# Nanobody variants against toxin CcdB

The target is toxin CcdB from Pseudomonadota: MGRYDVYANPEASERKQTPYFVDVQNDYIDALGTRVVVPLRRESVFGPRARNLNPAFTVGADNVVLDTAALGAVPLVDLRKAVANLRDERAAIQEALDTLFGAY

The starting nanobody, numbered sequentially along its chain, is: EVQLVESGGGLVQAGGSLRLFCAASGFTFSEYIMAWLRQAPGKRREWVAMILQNGTTYYADSVKDRFTISRDNAKNTVSLQMNSLKPEDTAIYFCAALLIEHGEPTKITKHWGQGTQVTVSS

Here is the predicted structure of the unmutated complex.
């Protein structure tokens, strides 16, 4: 289990819109046993993307968009087997967090 | 009226420590994500640390293992403990508050303080 690992959404009814979550948490695990994740929405259903806030990626055959404003904490026990990793996109993910807080 | 007032900045030698504080008023503190950003001279403002409503923390890679963010919802305060400071940490540090209201469309409300200067000398 590592930073930028991508997990399939376990809720089948949601997968048409949100097929995955990406773990953006540092390797440090806080006392709550949770990790910060961001949903990856299908590009076809996301709607207009805000510049730099919602970068787009490819996971397998899926075109997805980082829904940065929907970040949240999930229990470690809900994170199962990673299906991909987005470490190569870490600069875009960092810029999206900067944009979320109004940094640029 | 929303106010975020930072304090605790100053001059410190490399390797030293500082603790920043942010006092918040004018909004329902427990509903907001709180964060610290910083801006060095001539550079873009960058995100440093955040703490979610439930206390879950997340740090920029450049400060991981050196900085610790915490919040006290009873006192409406956020703090940033900064250890092992480097000259590269020299910046104005800003407290920020973010409210995300999910709906159609999702509404994002952001507030910043005026900042506190941290200077790390070699």

All structures and binding effects here are computed estimates that experiments would have to confirm.

1. What happens when the binder's CDR2 changes from Y to A at position 58? Predicted affinity rises sharply, and this mutant becomes the parent. Y58 hydrogen bonds to target R3 and the V24 backbone, and lies against those residues, Q25, N26 and L97. Alanine instead touches target V36, while binder Y59 and D61 gain packing against target N26 and Y4, respectively. Despite its contacts, the large ring probably keeps the surrounding surfaces from settling together.

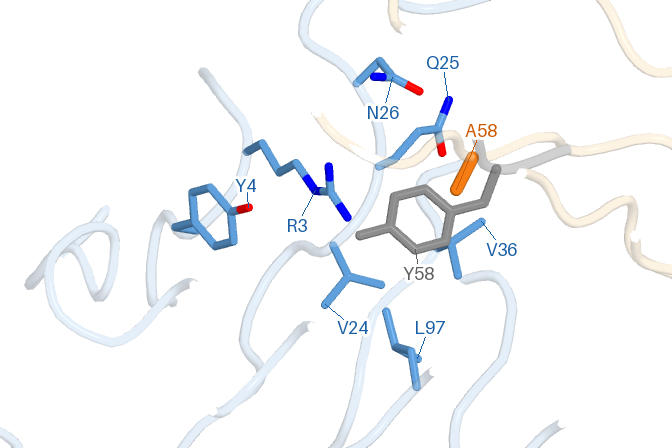
Y to A at position 58, with the old side chain gray, the new one orange, and target residues including R3, V24 and V36 blue. Each close-up shows one of several predicted models, with close polar atoms joined by dashes; the discussion ignores those that don't recur across predictions.

2. Does T to A at position 57, next door in CDR2, make a difference? Predicted affinity is essentially unchanged, so the parent stays. Threonine only grazes target Q25, D30 and V36, and alanine still grazes Q25 and V36, suggesting there is little to lose.

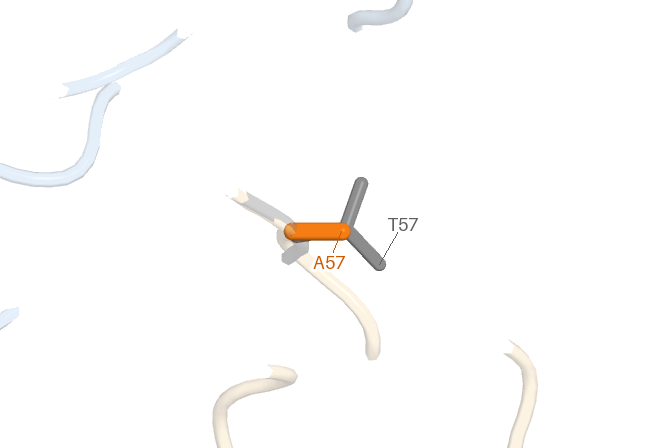
T to A at position 57, with no target residue near enough to draw.

3. How does CDR3 respond to L to W at position 98? The predicted effect is strongly negative. Leucine rests against target L100 and F101, a good hydrophobic match. The mutant cannot be placed reliably on the target, so crowding by the larger tryptophan is only an inference.

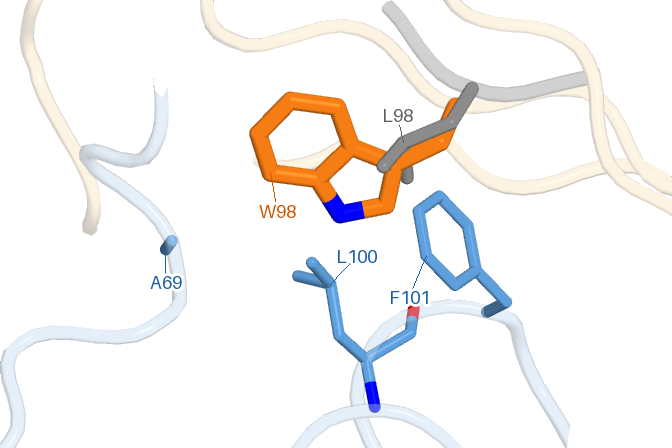
L to W at position 98, beside target A69, L100 and F101.

4. What follows from T to G at position 57? Predicted affinity holds steady, and the parent is kept. Glycine skims target Q25, I29 and V36, making contact as faint as threonine's. In this parent, the side chain appears dispensable.

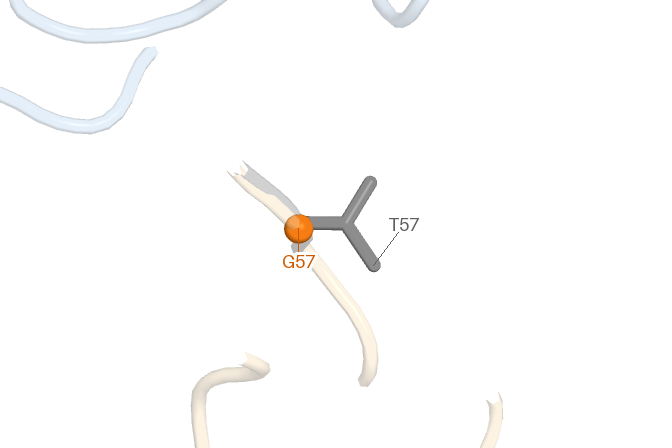
T to G at position 57, with no target residue close enough to show.

5. What does L to Y at position 52 do in CDR2? Predicted affinity falls steeply. Leucine fits against target V36, G72 and A73, whereas tyrosine exchanges V36 for L71. Binder A58 also loses target V36, although binder W47 gains contact with target R3 and D98. The long, polar-tipped ring may disturb the fit around V36.

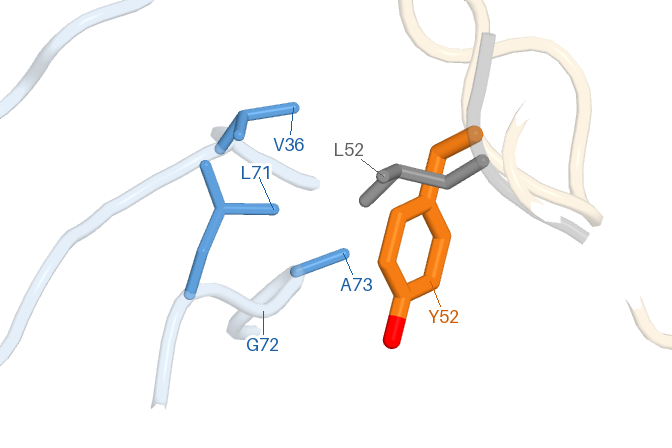
L to Y at position 52, with target V36, L71, G72 and A73.

6. At the base of CDR3, what is the effect of A to W at position 96? Predicted affinity decreases. Alanine scarcely reaches target F101, while tryptophan presses on F101 and G102 and hydrogen bonds to the F101 backbone. However, binder W112 loses its own bond to that backbone and its contact with target G102. The new ring seems to displace a useful neighbor.

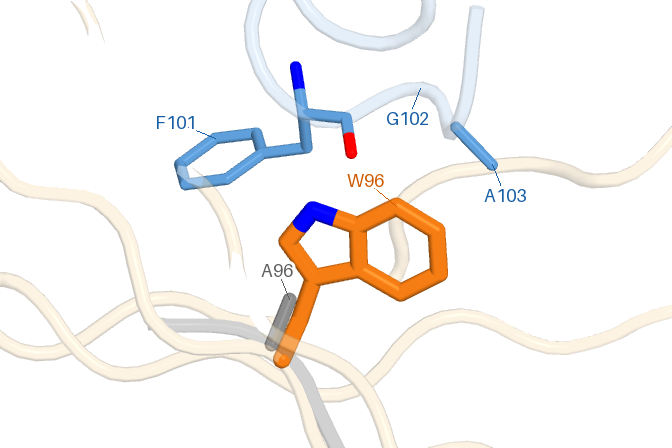
A to W at position 96, near target F101, G102 and A103.

7. How does L to I at position 98 compare with the parent? The predicted effect is neutral, and leucine stays. Both isomers sit against target L100 and F101, so the site appears to accept different branching when size and hydrophobicity are preserved.

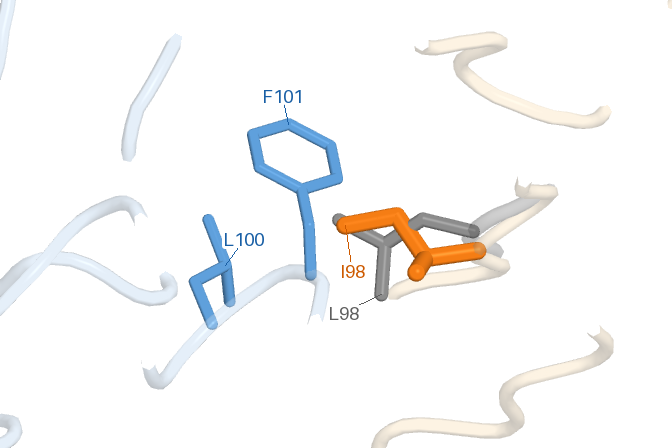
L to I at position 98, alongside target L100 and F101.

8. What comes of A to R at position 35 in CDR1? Predicted affinity is much lower. Alanine lies against target F101, and the mutant yields no trustworthy arrangement of the complex. A long, charged side chain plausibly finds neither room nor a polar partner beside that ring.

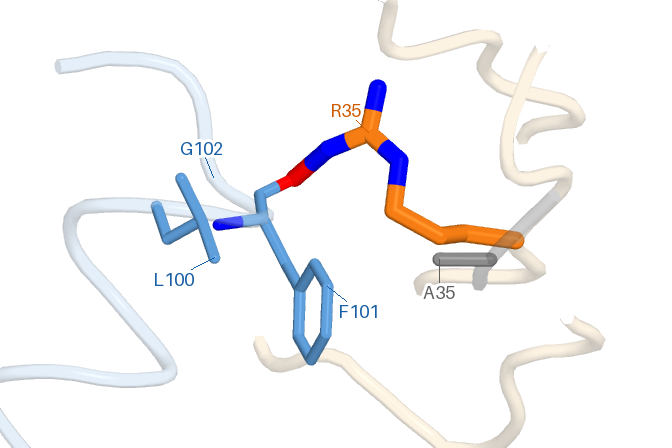
A to R at position 35, with target L100, F101 and G102.

9. Does adding a hydroxyl, through A to S at position 58, matter? Predicted affinity falls. Serine hydrogen bonds to the backbone of target V24 but gives up alanine's contact with V36. The new bond may not repay the cost of stripping water from the hydroxyl.

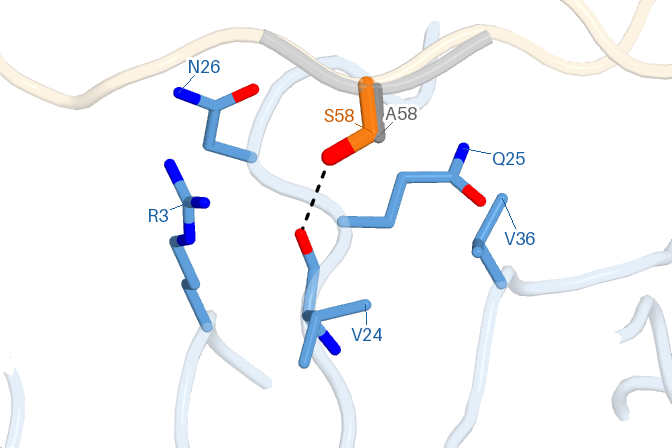
A to S at position 58, amid target residues including V24 and V36.

10. How does the mutant with L to F at position 52 fare? Its predicted affinity is lower. Phenylalanine keeps target V36 and G72 but trades A73 for L71, and binder T56 loses target V36. Gains at binder W47 and T57 apparently do not compensate. The penalty is milder than with tyrosine, yet both results suggest that a flat ring fits less well than leucine.

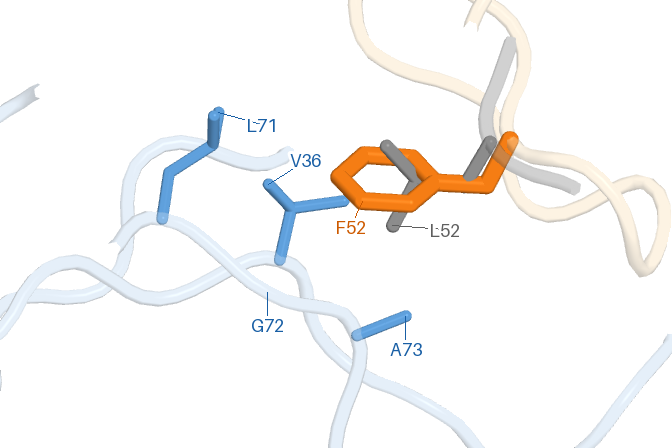
L to F at position 52, beside target V36, L71, G72 and A73.

11. What results from K to Y at position 110 in CDR3? The predicted effect is negative. Lysine hydrogen bonds to the backbone of target T99, L100 and G102, at the end of a helix. Tyrosine adds packing against F101 but, of those bonds, retains only the one to L100. A flexible, positive side chain probably suits these carbonyl oxygens better.

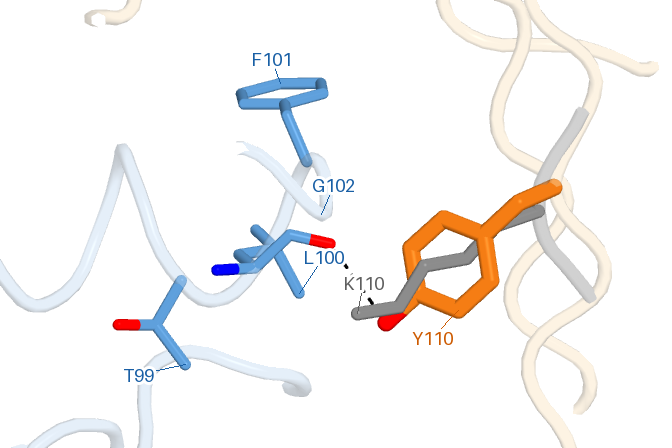
K to Y at position 110, with target T99 through G102.

12. Where does A to H at position 58 leave the design? Predicted affinity decreases greatly. Alanine touches target V36, but the mutant's placement is too uncertain to assign contacts. Taken with tyrosine and serine, the result suggests a preference for a side chain that is both small and nonpolar.

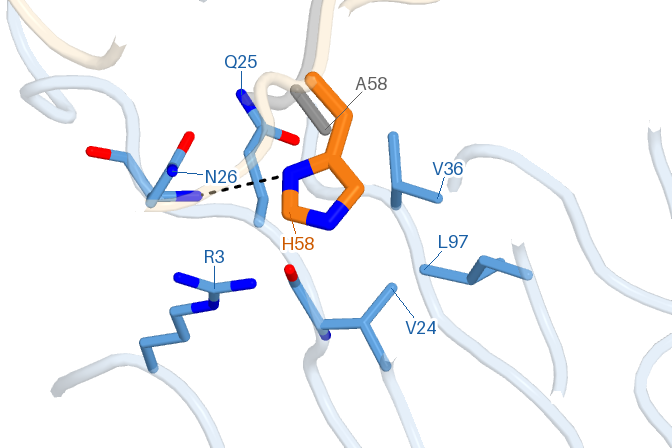
A to H at position 58, near target residues including R3, V24 and V36.

13. What does removing a hydroxyl do in CDR2, with Y to F at position 59? Predicted affinity stays about level, and the parent is retained. Either ring leans on target N26, and the hydrogen bonds to target R3 and N26 come from the binder's backbone. None of these contacts requires the hydroxyl.

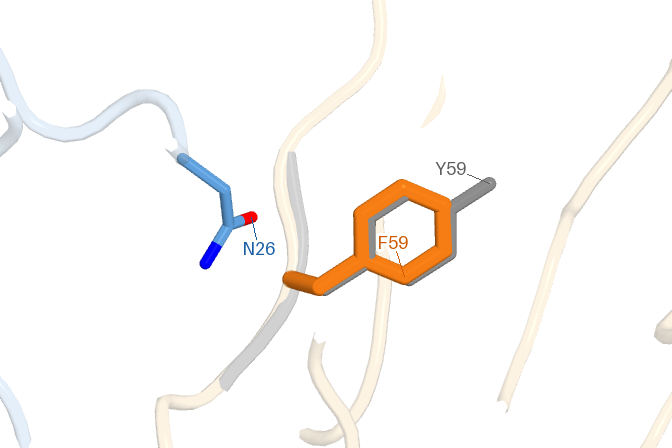
Y to F at position 59, next to target N26.

14. How does a charge reversal, K to D at position 110, play out? Predicted affinity falls. Aspartate loses lysine's bonds to the target backbone and only brushes F101 and G102. Binder W112 also loses its bond to target F101. A short carboxylate cannot donate hydrogen bonds to carbonyls, which likely explains the decline.

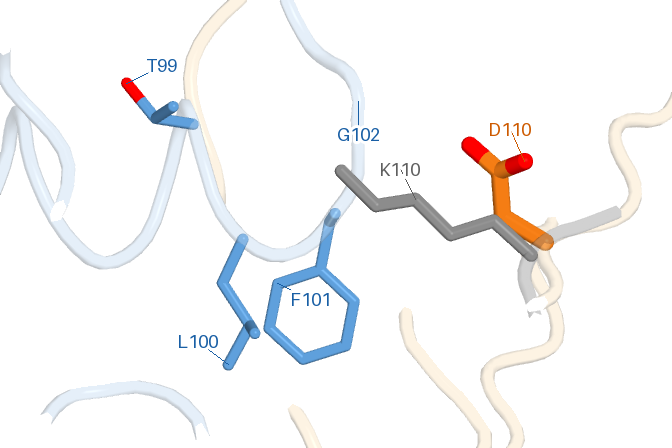
K to D at position 110, beside target T99 through G102.

15. What is the consequence of I to F at position 100 in the binder's CDR3? Predicted affinity is lower. Isoleucine rests on target A69, and phenylalanine keeps that contact while also reaching target L100. The contacts alone do not explain the loss.

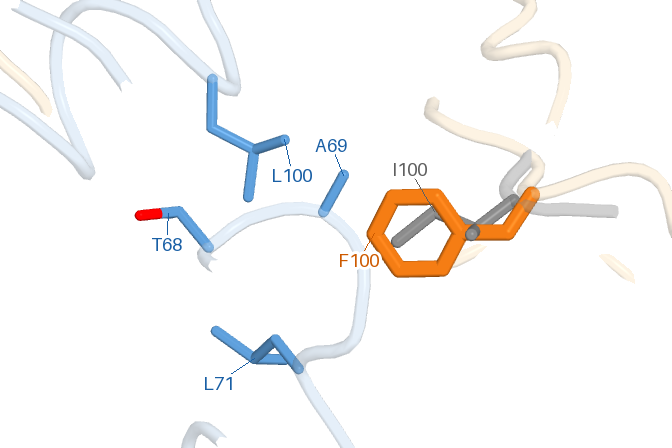
I to F at position 100, with target T68, A69, L71 and L100.

16. What happens with L to T at position 52? Predicted affinity decreases. Leucine's packing against target V36, G72 and A73 dwindles to a glancing touch on V36. Threonine seems too short and polar for this patch, just as the aromatic replacements seem too bulky.

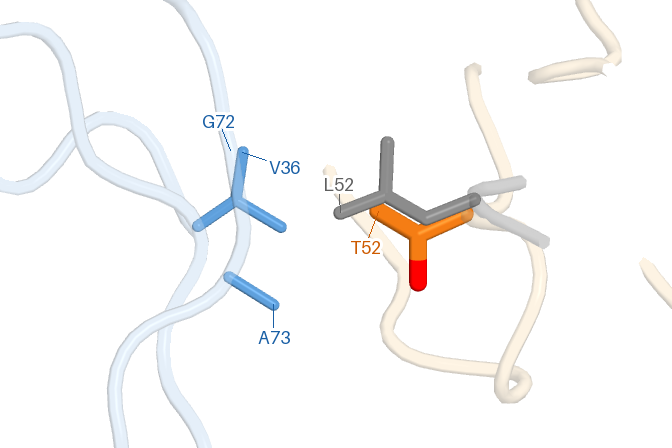
L to T at position 52, near target V36, G72 and A73.

17. How does the binder take I to W at position 100? The predicted effect is strongly negative. Tryptophan extends the contact from target A69 to A70 and L71, but binder K110 loses its bond to target G102 and binder W112 loses target A103. Since phenylalanine also does poorly, bulk here may strain the seating of CDR3.

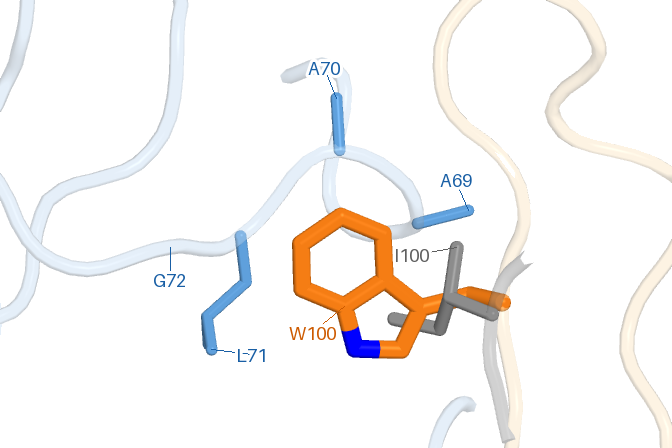
I to W at position 100, alongside target A69 through G72.

18. What does T to S at position 56 bring to CDR2? Predicted affinity increases, and this mutant becomes the parent. Serine keeps the hydrogen bond to target T34, and binder T57 gains one to target Y28, although binder positions 56 and 58 both stop packing against target V36. Removing the methyl group may let the loop settle more favorably.

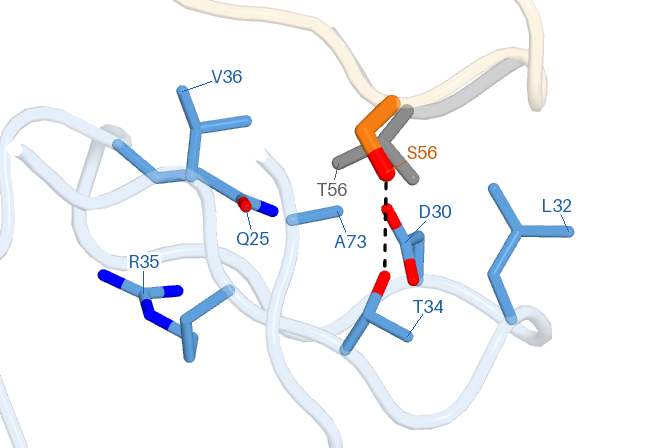
T to S at position 56, amid target residues including T34 and V36.

The best design combines Y to A at position 58 with T to S at position 56, and its predicted affinity is far higher than the starting design's: EVQLVESGGGLVQAGGSLRLFCAASGFTFSEYIMAWLRQAPGKRREWVAMILQNGSTAYADSVKDRFTISRDNAKNTVSLQMNSLKPEDTAIYFCAALLIEHGEPTKITKHWGQGTQVTVSS

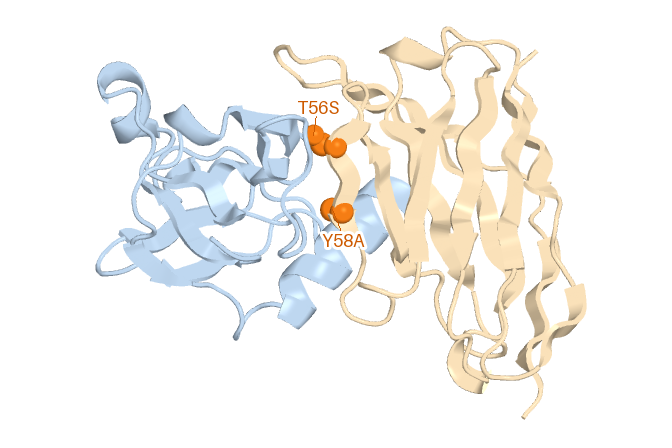
The final complex, with the target pale blue, the binder pale orange and the changed side chains as orange spheres.

Against CcdB, the predictions favor a hydrophobic surround for target F101, supplied by binder I33, A35, L37, W47, M50 and L98. They also favor hydrogen bond donors for the nearby target backbone, supplied by binder K110 and W112. In the confidently modelled final interface, binder R44 and D61 add salt bridges to target E95 and R3, though neither position is varied here.

On the binder, the favored side chains are modest in size: alanine at 58, serine at 56, leucine at 52, leucine or isoleucine at 98, and isoleucine at 100. Position 59 accepts tyrosine or phenylalanine. Position 57 tolerates trimming beside T56, but that may not hold beside S56, where T57 bonds to target Y28.

The predictions disfavor aromatic bulk at binder positions 52, 58, 96, 98 and 100, arginine at 35, small polar replacements at 52 and 58, and tyrosine or aspartate at 110. A larger side chain often touches more of this target while lowering predicted affinity, so each replacement is best judged together with its effect on neighboring contacts.